A binder for this site on a LuxR-family regulatory protein from Enterobacteriaceae has a mixed surface to cover. Aromatic and aliphatic side chains from helices, strands and loops lie beside charged residues and exposed backbone, so burying the greasy parts risks stripping water from polar groups that then need new partners.

The target sequence is: MLKIKNDYFTLSVDLSSGRLTRKEKEIIRLLLAGYDAMTVSILTERSVKTVSTQKLSAYKKLGVKSDLTLFPVLIKRWGMQVSCHTQPLISGRPADAGSDLTHESGQ

The starting design, an 80-residue helical minibinder, is: SEEEAARRMIRFARTNIGLIRGVLEYGNARQRREVLRAVNAMLGDAEAVSEAATDEETRRFLRRLLRRLRRLRRRLRALQ

Predicted complex (target, then binder):
Amino acid sequence: MLKIKNDYFTLSVDLSSGRLTRKEKEIIRLLLAGYDAMTVSILTERSVKTVSTQKLSAYKKLGVKSDLTLFPVLIKRWGMQVSCHTQPLISGRPADAGSDLTHESGQ
Amino acid sequence: SEEEAARRMIRFARTNIGLIRGVLEYGNARQRREVLRAVNAMLGDAEAVSEAATDEETRRFLRRLLRRLRRLRRRLRALQ
Repeated sequence: MLKIKNDYFTLSVDLSSGRLTRKEKEIIRLLLAGYDAMTVSILTERSVKTVSTQKLSAYKKLGVKSDLTLFPVLIKRWGMQVSCHTQPLISGRPADAGSDLTHESGQ
Repeated sequence: SEEEAARRMIRFARTNIGLIRGVLEYGNARQRREVLRAVNAMLGDAEAVSEAATDEETRRFLRRLLRRLRRLRRRLRALQ
């Protein structure tokens, strides 16, 4: 189960039946977290060419034909769950939600 | 910081547009409502960091991002 949370969304998807390698899962996880291929290259300490090759290998196993179809395929074929952060508890962090919600900005 | 917020927004925009479109095309009504709320929040954040951006390349990217988010918002609202 891959689970990714950002400021706007929580994503979860079970890709185990795709038989991805550990390296391929790492790349998919980073792409879902919002990183582009250059940043993935830096974070994984691999060349951009190596990242591209591993990404394309993962895409083939997942049935993804291009970067543009990654999220559509994950939603439709793989049942990726997408939740929006609908409550202010996330904005400005949980601790800030308990601190009156109004300001840290000095206004 | 404002520049840190701009970098985060740019990073999320480059890949989260595909997520929003995927939900637009294949999401259910609840997911579309949730994503619409997120897009409204993104528009607010992108407008704020656009005012803070001093780099012309960054400002150009943010203007383009705002246009795309507003278009996606219109499409999401049409399906409500």

All structures and binding effects here are computed predictions, not laboratory measurements.

## Mutant 1: A38N

Q: The starting design is the current lead. What does A38N, in binder helix 2, do to it?

A: It is predicted to weaken binding. Like alanine, Asn38 lies against target Phe9 and Cys84, and it adds a hydrogen bond to the target's Tyr8 backbone. However, binder Arg8 loses its salt bridge to target Asp7, and binder Glu34 its hydrogen bond to the target's Cys84 backbone. Those losses may outweigh the gain.

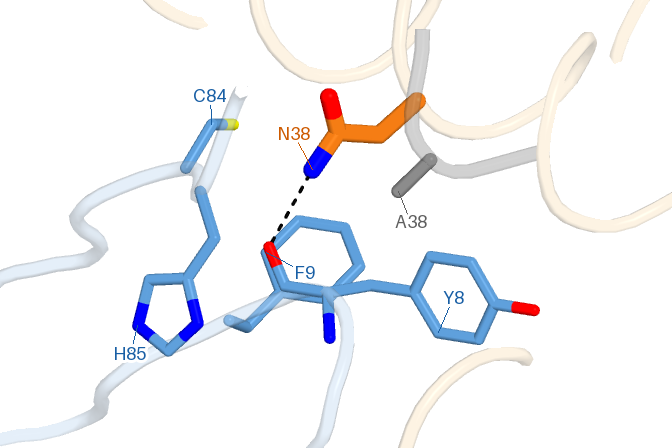
A38N beside target Tyr8, Phe9 and Cys84, with the old side chain gray, the new one orange and target residues blue. The close-ups each come from a single predicted structure, whose polar contacts are dashed; only those that persist from model to model count as bonds in the text.

## Mutant 2: M9L

Q: How does M9L, in helix 1, fare?

A: It is predicted to be tolerated, without gain, so the current lead stays. Methionine and leucine both rest against target Tyr8, suggesting that either hydrophobic shape serves.

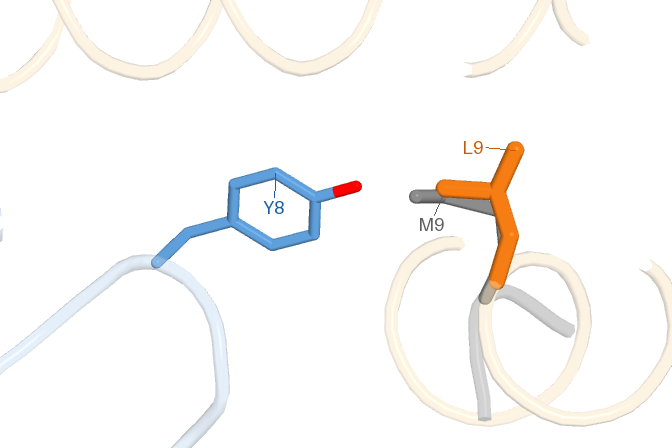
M9L beside target Tyr8.

## Mutant 3: T15K

Q: T15K puts a long, positive side chain in helix 1. What follows?

A: The mutant underperforms in silico. Lysine keeps threonine's contact and backbone hydrogen bond with target Gly34, and binder Asp45 gains packing against target Tyr8. The contacts do not explain the decline.

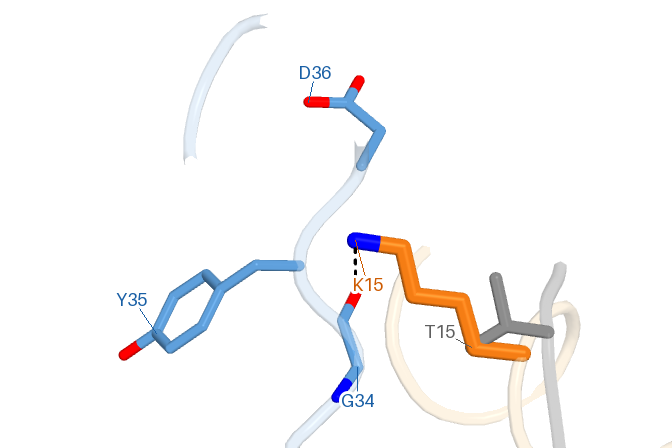
T15K near target Gly34, Tyr35 and Asp36, with the old binder overlaid on the new pose.

## Mutant 4: E34F

Q: What happens when E34F exchanges an acid in helix 2 for an aromatic ring?

A: Predicted binding weakens. Phenylalanine leans on target Ser83, but its side chain cannot replace glutamate's hydrogen bond to the target's Cys84 backbone. Binder Ala38 also loses touch with that cysteine, so the new packing appears to be poor compensation.

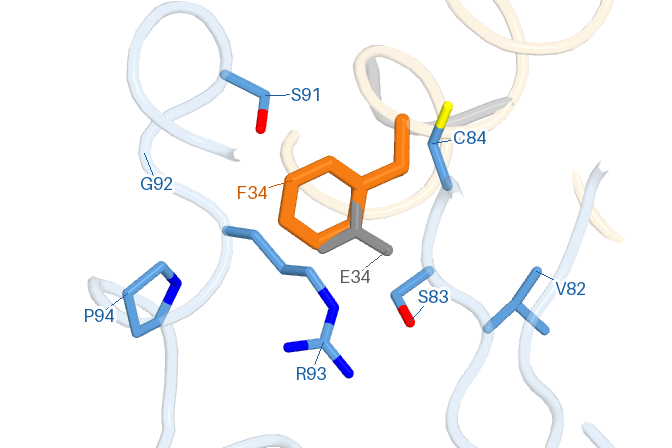
E34F near target Val82, Ser83 and Cys84, with the old binder overlaid on the new pose.

## Mutant 5: G22F

Q: What is the effect of G22F, in helix 1?

A: It is predicted to be severely damaging. Binder Gly22 only grazes target Pro72 and Ile75, and with phenylalanine there the binder cannot be placed reliably. The helix probably passes too close to the target to admit a ring.

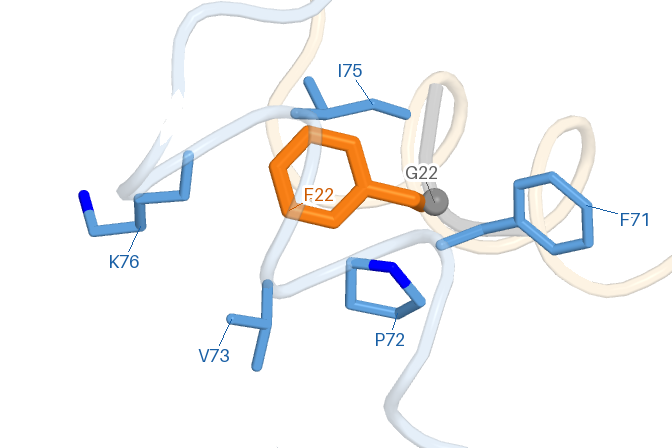
G22F overlaid on the earlier pose, near target Phe71, Pro72 and Ile75.

## Mutant 6: R8F

Q: R8F replaces a positive charge in helix 1 with a ring. How does it compare?

A: It underperforms the current lead in silico. Arginine's salt bridge to target Asp7 disappears, phenylalanine finds no lasting partner, and binder Met9 loses contact with target Tyr8. A nonpolar ring seems ill suited to this acidic spot.

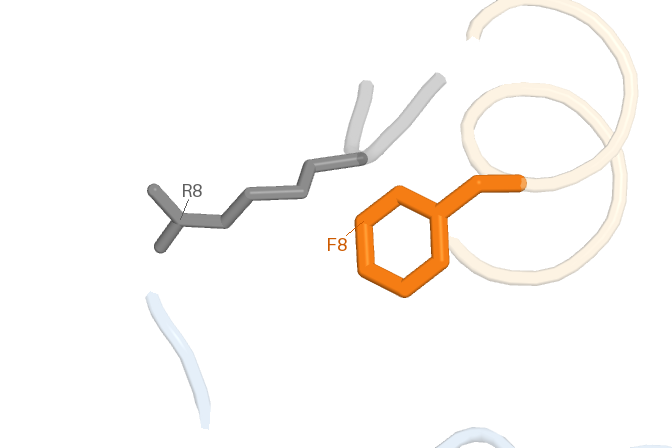
R8F, with the old binder overlaid on the new pose and no target residue near enough to draw.

## Mutant 7: N16Y

Q: What does N16Y, in helix 1, do?

A: It is predicted to strengthen binding, and this mutant becomes the current lead. Asparagine only brushes target Asn6 and Phe9, whereas tyrosine meets target Phe9 and Phe71 and hydrogen-bonds to the backbone of target Leu32 and Ala33. A ring tipped with a hydroxyl plausibly suits this blend of aromatic and polar surface.

The binder also shifts. Its Phe12, Leu19 and Val35 gain contact with target Phe9, Ile75 and Val82, respectively, while its Arg8 loses the salt bridge and its Met9 leaves target Tyr8.

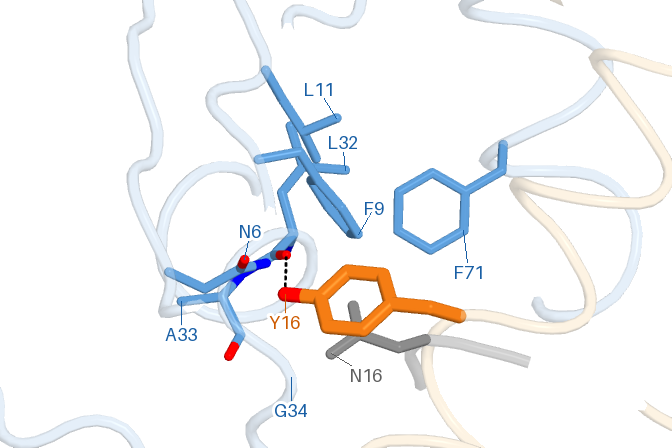
N16Y among target Phe9, Leu32, Ala33 and Phe71.

## Mutant 8: M42L

Q: With N16Y carried forward, how does M42L in helix 2 fare?

A: Predicted binding is about the same, and methionine stays. Both residues contact target Tyr8, whose ring apparently accepts either nonpolar neighbor.

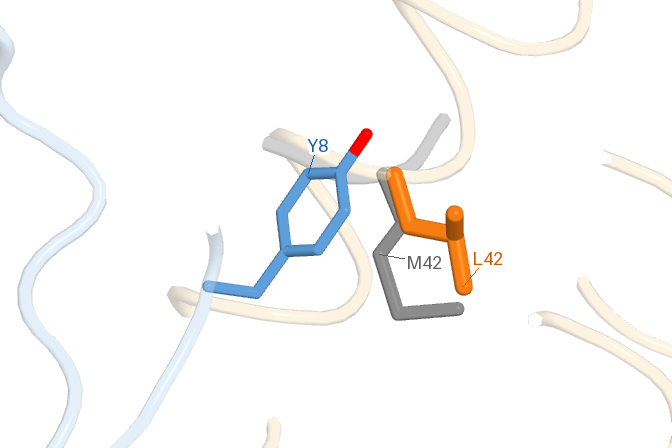
M42L beside target Tyr8.

## Mutant 9: G22E

Q: G22E adds an acidic side chain to helix 1. What results?

A: The mutant underperforms badly in silico. Glutamate presses against target Pro72, where glycine only skims that residue and Ile75. Since both a ring and an acid fare so poorly here, crowding is the likeliest shared cause.

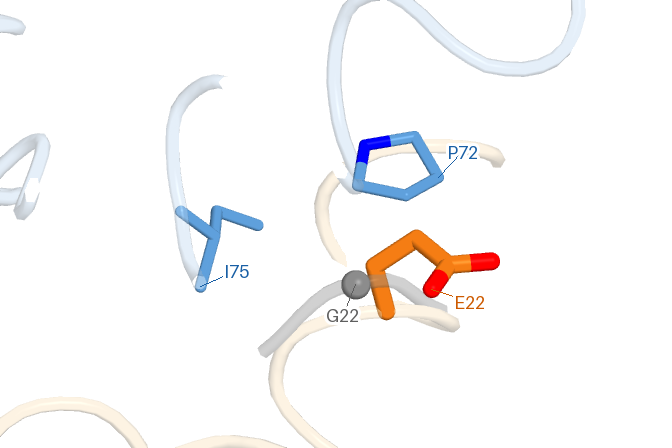
G22E beside target Pro72 and Ile75.

## Mutant 10: D45F

Q: How does the design respond to D45F, in helix 2?

A: Binding is predicted to weaken sharply. Aspartate both hydrogen-bonds to target Tyr8 and sits against it, while phenylalanine hardly engages it. The binder moves, and although its Thr15 gains a hydrogen bond to the target's Gly34 backbone, its Phe12, Leu19 and Val35 lose the contacts gained with N16Y. The aspartate may help hold the binder in register.

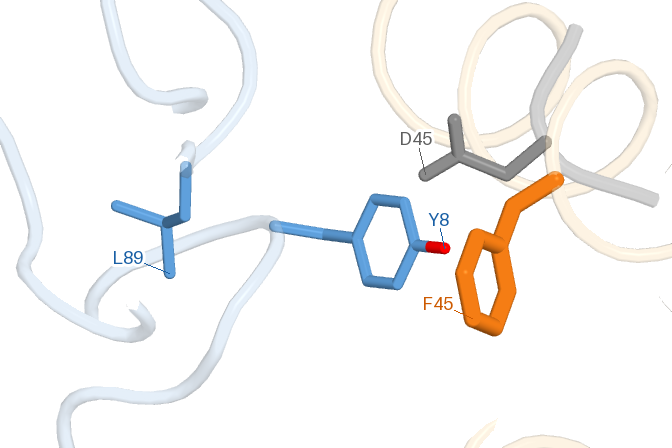
D45F near target Tyr8 and Leu89.

## Mutant 11: E34R

Q: E34R reverses a charge in helix 2. What is the effect?

A: The change is predicted to be tolerated, but is not kept. Glutamate's packing with target Val82 and Ser83 and its bond to the Cys84 backbone give way to glancing contacts. In a shifted pose, binder Arg8 regains its salt bridge, binder Thr15 reaches target Phe71, and binder Phe12 trades target Asn6, Tyr8 and Phe9 for Gly34. Gains and losses may roughly cancel.

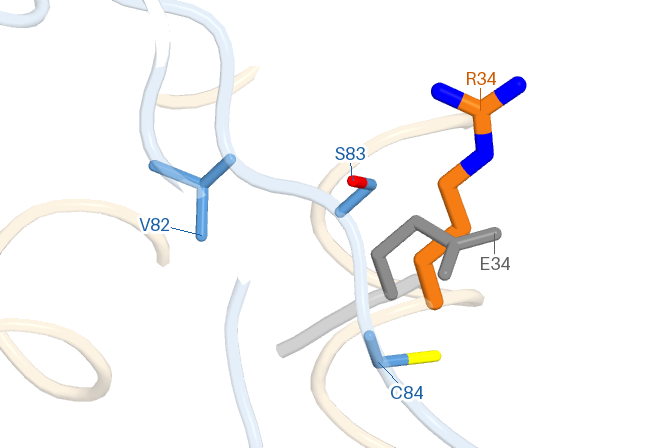
E34R beside target Val82, Ser83 and Cys84.

## Mutant 12: Y16K

Q: What does Y16K, in helix 1, do?

A: It is predicted to be highly damaging. Tyrosine's contacts with target Phe9, Phe71, Leu32 and Ala33 give way to a complex with no dependable arrangement. Lysine lacks the ring and would presumably bring a charge into largely nonpolar surroundings.

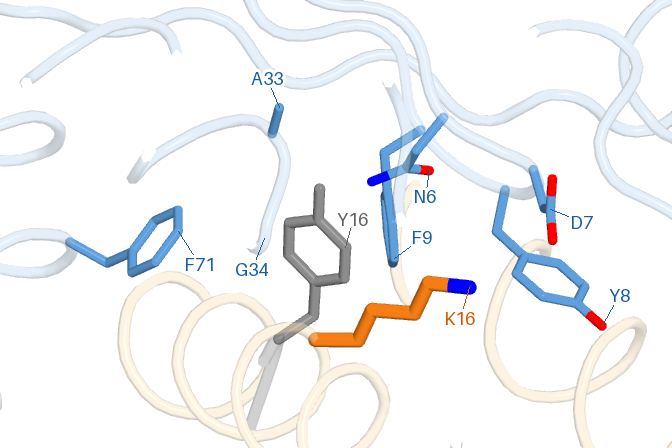
Y16K near target Phe9, Ala33 and Phe71.

## Mutant 13: Y16P

Q: How does Y16P fare at the same position?

A: It falls far behind the current lead in silico, and its placement is uncertain. Proline cannot match tyrosine's reach toward the target's rings and backbone, and it may also distort helix 1, since it lacks a backbone amide hydrogen.

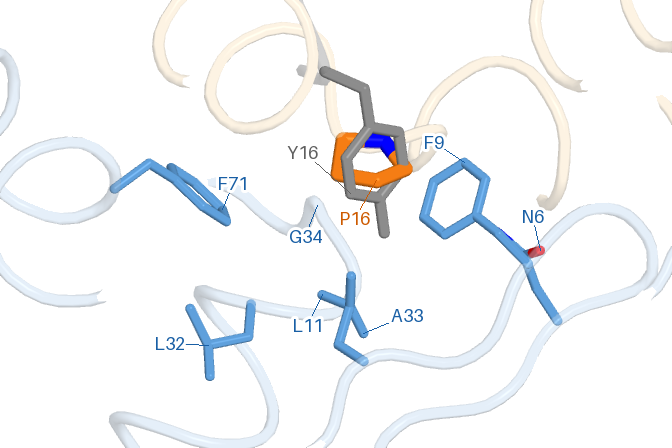
Y16P near target Phe9, Leu32, Ala33 and Phe71.

## Mutant 14: Y26E

Q: Y26E exchanges a ring in helix 1 for an acid. What follows?

A: The mutant outperforms the current lead in silico and replaces it. Glutamate preserves tyrosine's contacts with target Pro72 and Lys76 and adds a salt bridge to that lysine, a likely source of the gain.

The pose shifts too, restoring binder Arg8's bridge to target Asp7 and bringing binder Arg11 against target Tyr35. In exchange, binder Phe12 leaves target Phe9, and binder Tyr16 loses target Phe71 and its bond to the Leu32 backbone.

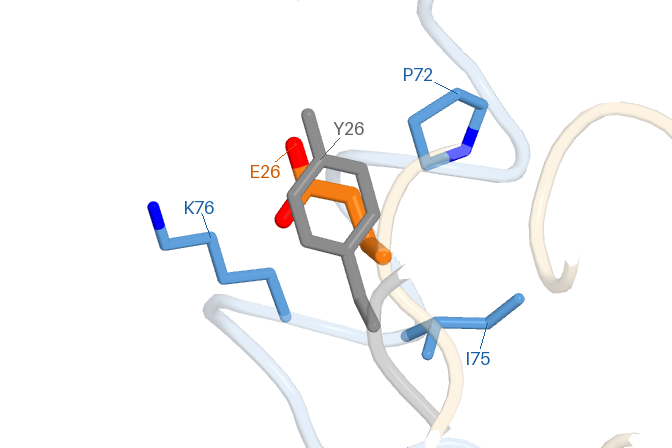
Y26E beside target Pro72, Ile75 and Lys76.

## Mutant 15: V23M

Q: With N16Y and Y26E in place, what does V23M in helix 1 do?

A: It is predicted to be neutral, so valine stays. Methionine makes fuller contact with target Ile75, and binder Glu25 reaches target Pro72, but binder Glu26 loses its salt bridge to target Lys76. The extra packing may merely offset that loss.

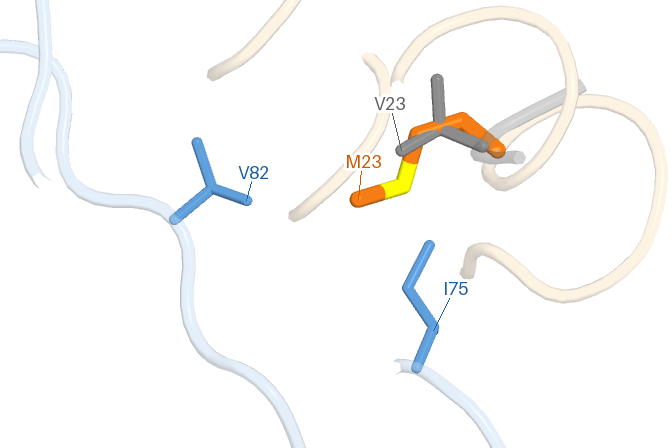
V23M near target Ile75 and Val82.

## Mutant 16: L19W

Q: L19W enlarges a hydrophobic residue in helix 1. How does it compare?

A: It is predicted to weaken binding greatly. Leucine nestles among target Leu11, Phe71 and Val82. Tryptophan keeps Leu11 and Phe71 and adds target Asn6 and Phe9, but loses Val82. Its broad, rigid ring probably fits this patch less well, despite reaching new neighbors.

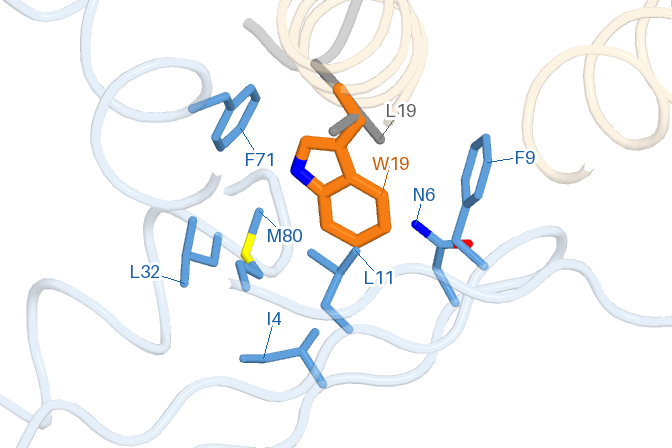
L19W among target Asn6, Phe9, Leu11 and Phe71.

## Mutant 17: G18A

Q: What comes of G18A, which adds a methyl group to helix 1?

A: The change is predicted to be advantageous and joins the current lead. Glycine scarcely reaches target Phe71, while alanine rests against it. The methyl probably fills a small gap, and alanine's greater preference for helices may also help.

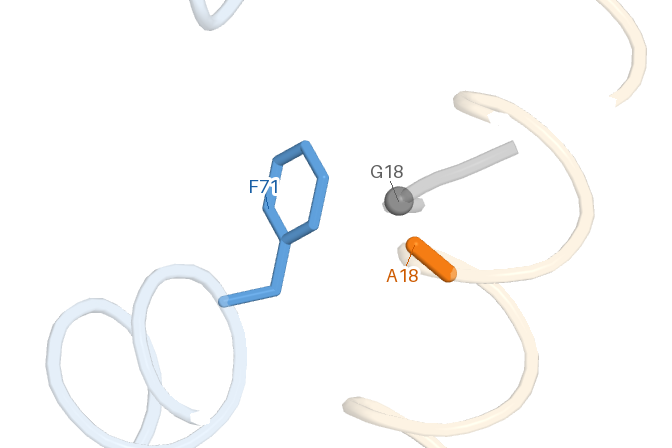
G18A beside target Phe71.

## Mutant 18: A5R

Q: How does A5R, early in helix 1, fare?

A: It performs about the same in silico and is not adopted. Neither alanine nor arginine makes sustained contact with the target, which fits the lack of effect.

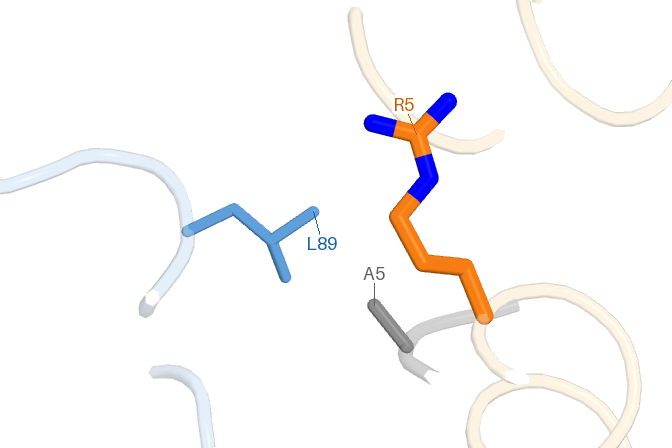
A5R near target Leu89, with the old binder overlaid on the new pose.

## Mutant 19: E34R

Q: What does E34R in helix 2 do now that the current lead also carries Y26E and G18A?

A: Here it is predicted to be severely damaging. Glutamate's contact with target Ser83 and bond to the Cys84 backbone are lost, and arginine only skims target Gln81 and Val82. As the pose shifts, binder Arg11 gains contact with target Gly34 and a hydrogen bond to Tyr35. Binder Phe12 and Thr15 both leave Gly34, and target Asn6 meets binder Phe12 in place of Tyr16.

The same change is tolerated in mutant 11, so its cost depends on the background. One possible reason is that binder Arg8's salt bridge, regained in that mutant, is already present here and cannot compensate.

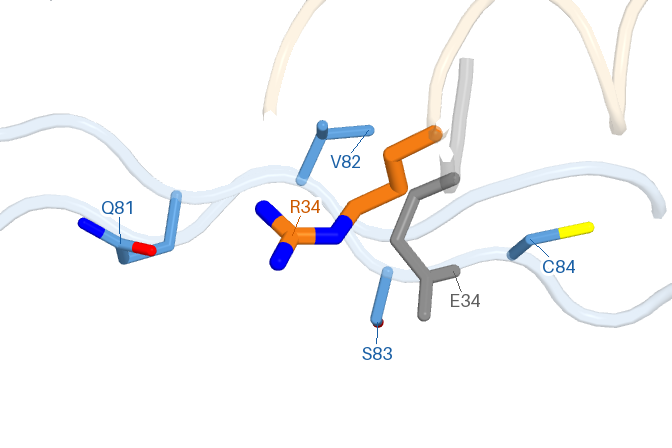
E34R near target Gln81, Val82, Ser83 and Cys84.

## The resulting design

The best design is mutant 17, which carries N16Y, G18A and Y26E. It far outperforms the starting design in silico, and its interface is predicted with confidence.

Its sequence is: SEEEAARRMIRFARTYIALIRGVLEEGNARQRREVLRAVNAMLGDAEAVSEAATDEETRRFLRRLLRRLRRLRRRLRALQ

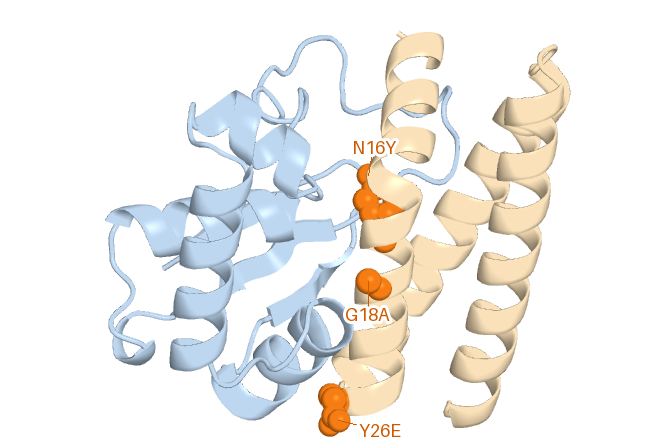
The final complex, with the target pale blue, the binder pale orange and side chains that differ from the start as orange spheres.

The predictions favor a helix 1 whose side chains are closely sized to the target's hydrophobic surface. Binder position 16 prefers tyrosine, which ends up against target Asn6, Tyr8 and Phe9, although its initial backbone hydrogen bonds do not persist. Position 18 suits an alanine against target Phe71, and position 19 a leucine among target Phe9, Leu11, Phe71 and Val82. Binder positions 9, 23 and 42 accept the modest hydrophobic exchanges tried.

Around that center, the predictions favor charged side chains with specific partners: binder Arg8 with target Asp7, binder Glu26 with target Lys76, binder Glu34 with the target's Cys84 backbone, and binder Asp45 with target Tyr8. They disfavor phenylalanine at binder positions 8, 34 and 45, lysine at 15, lysine or proline at 16 and asparagine at 38, while arginine at 34 is at best neutral. They also argue strongly against added bulk where the fit appears tight, so binder position 19 is best left as leucine and position 22 as glycine.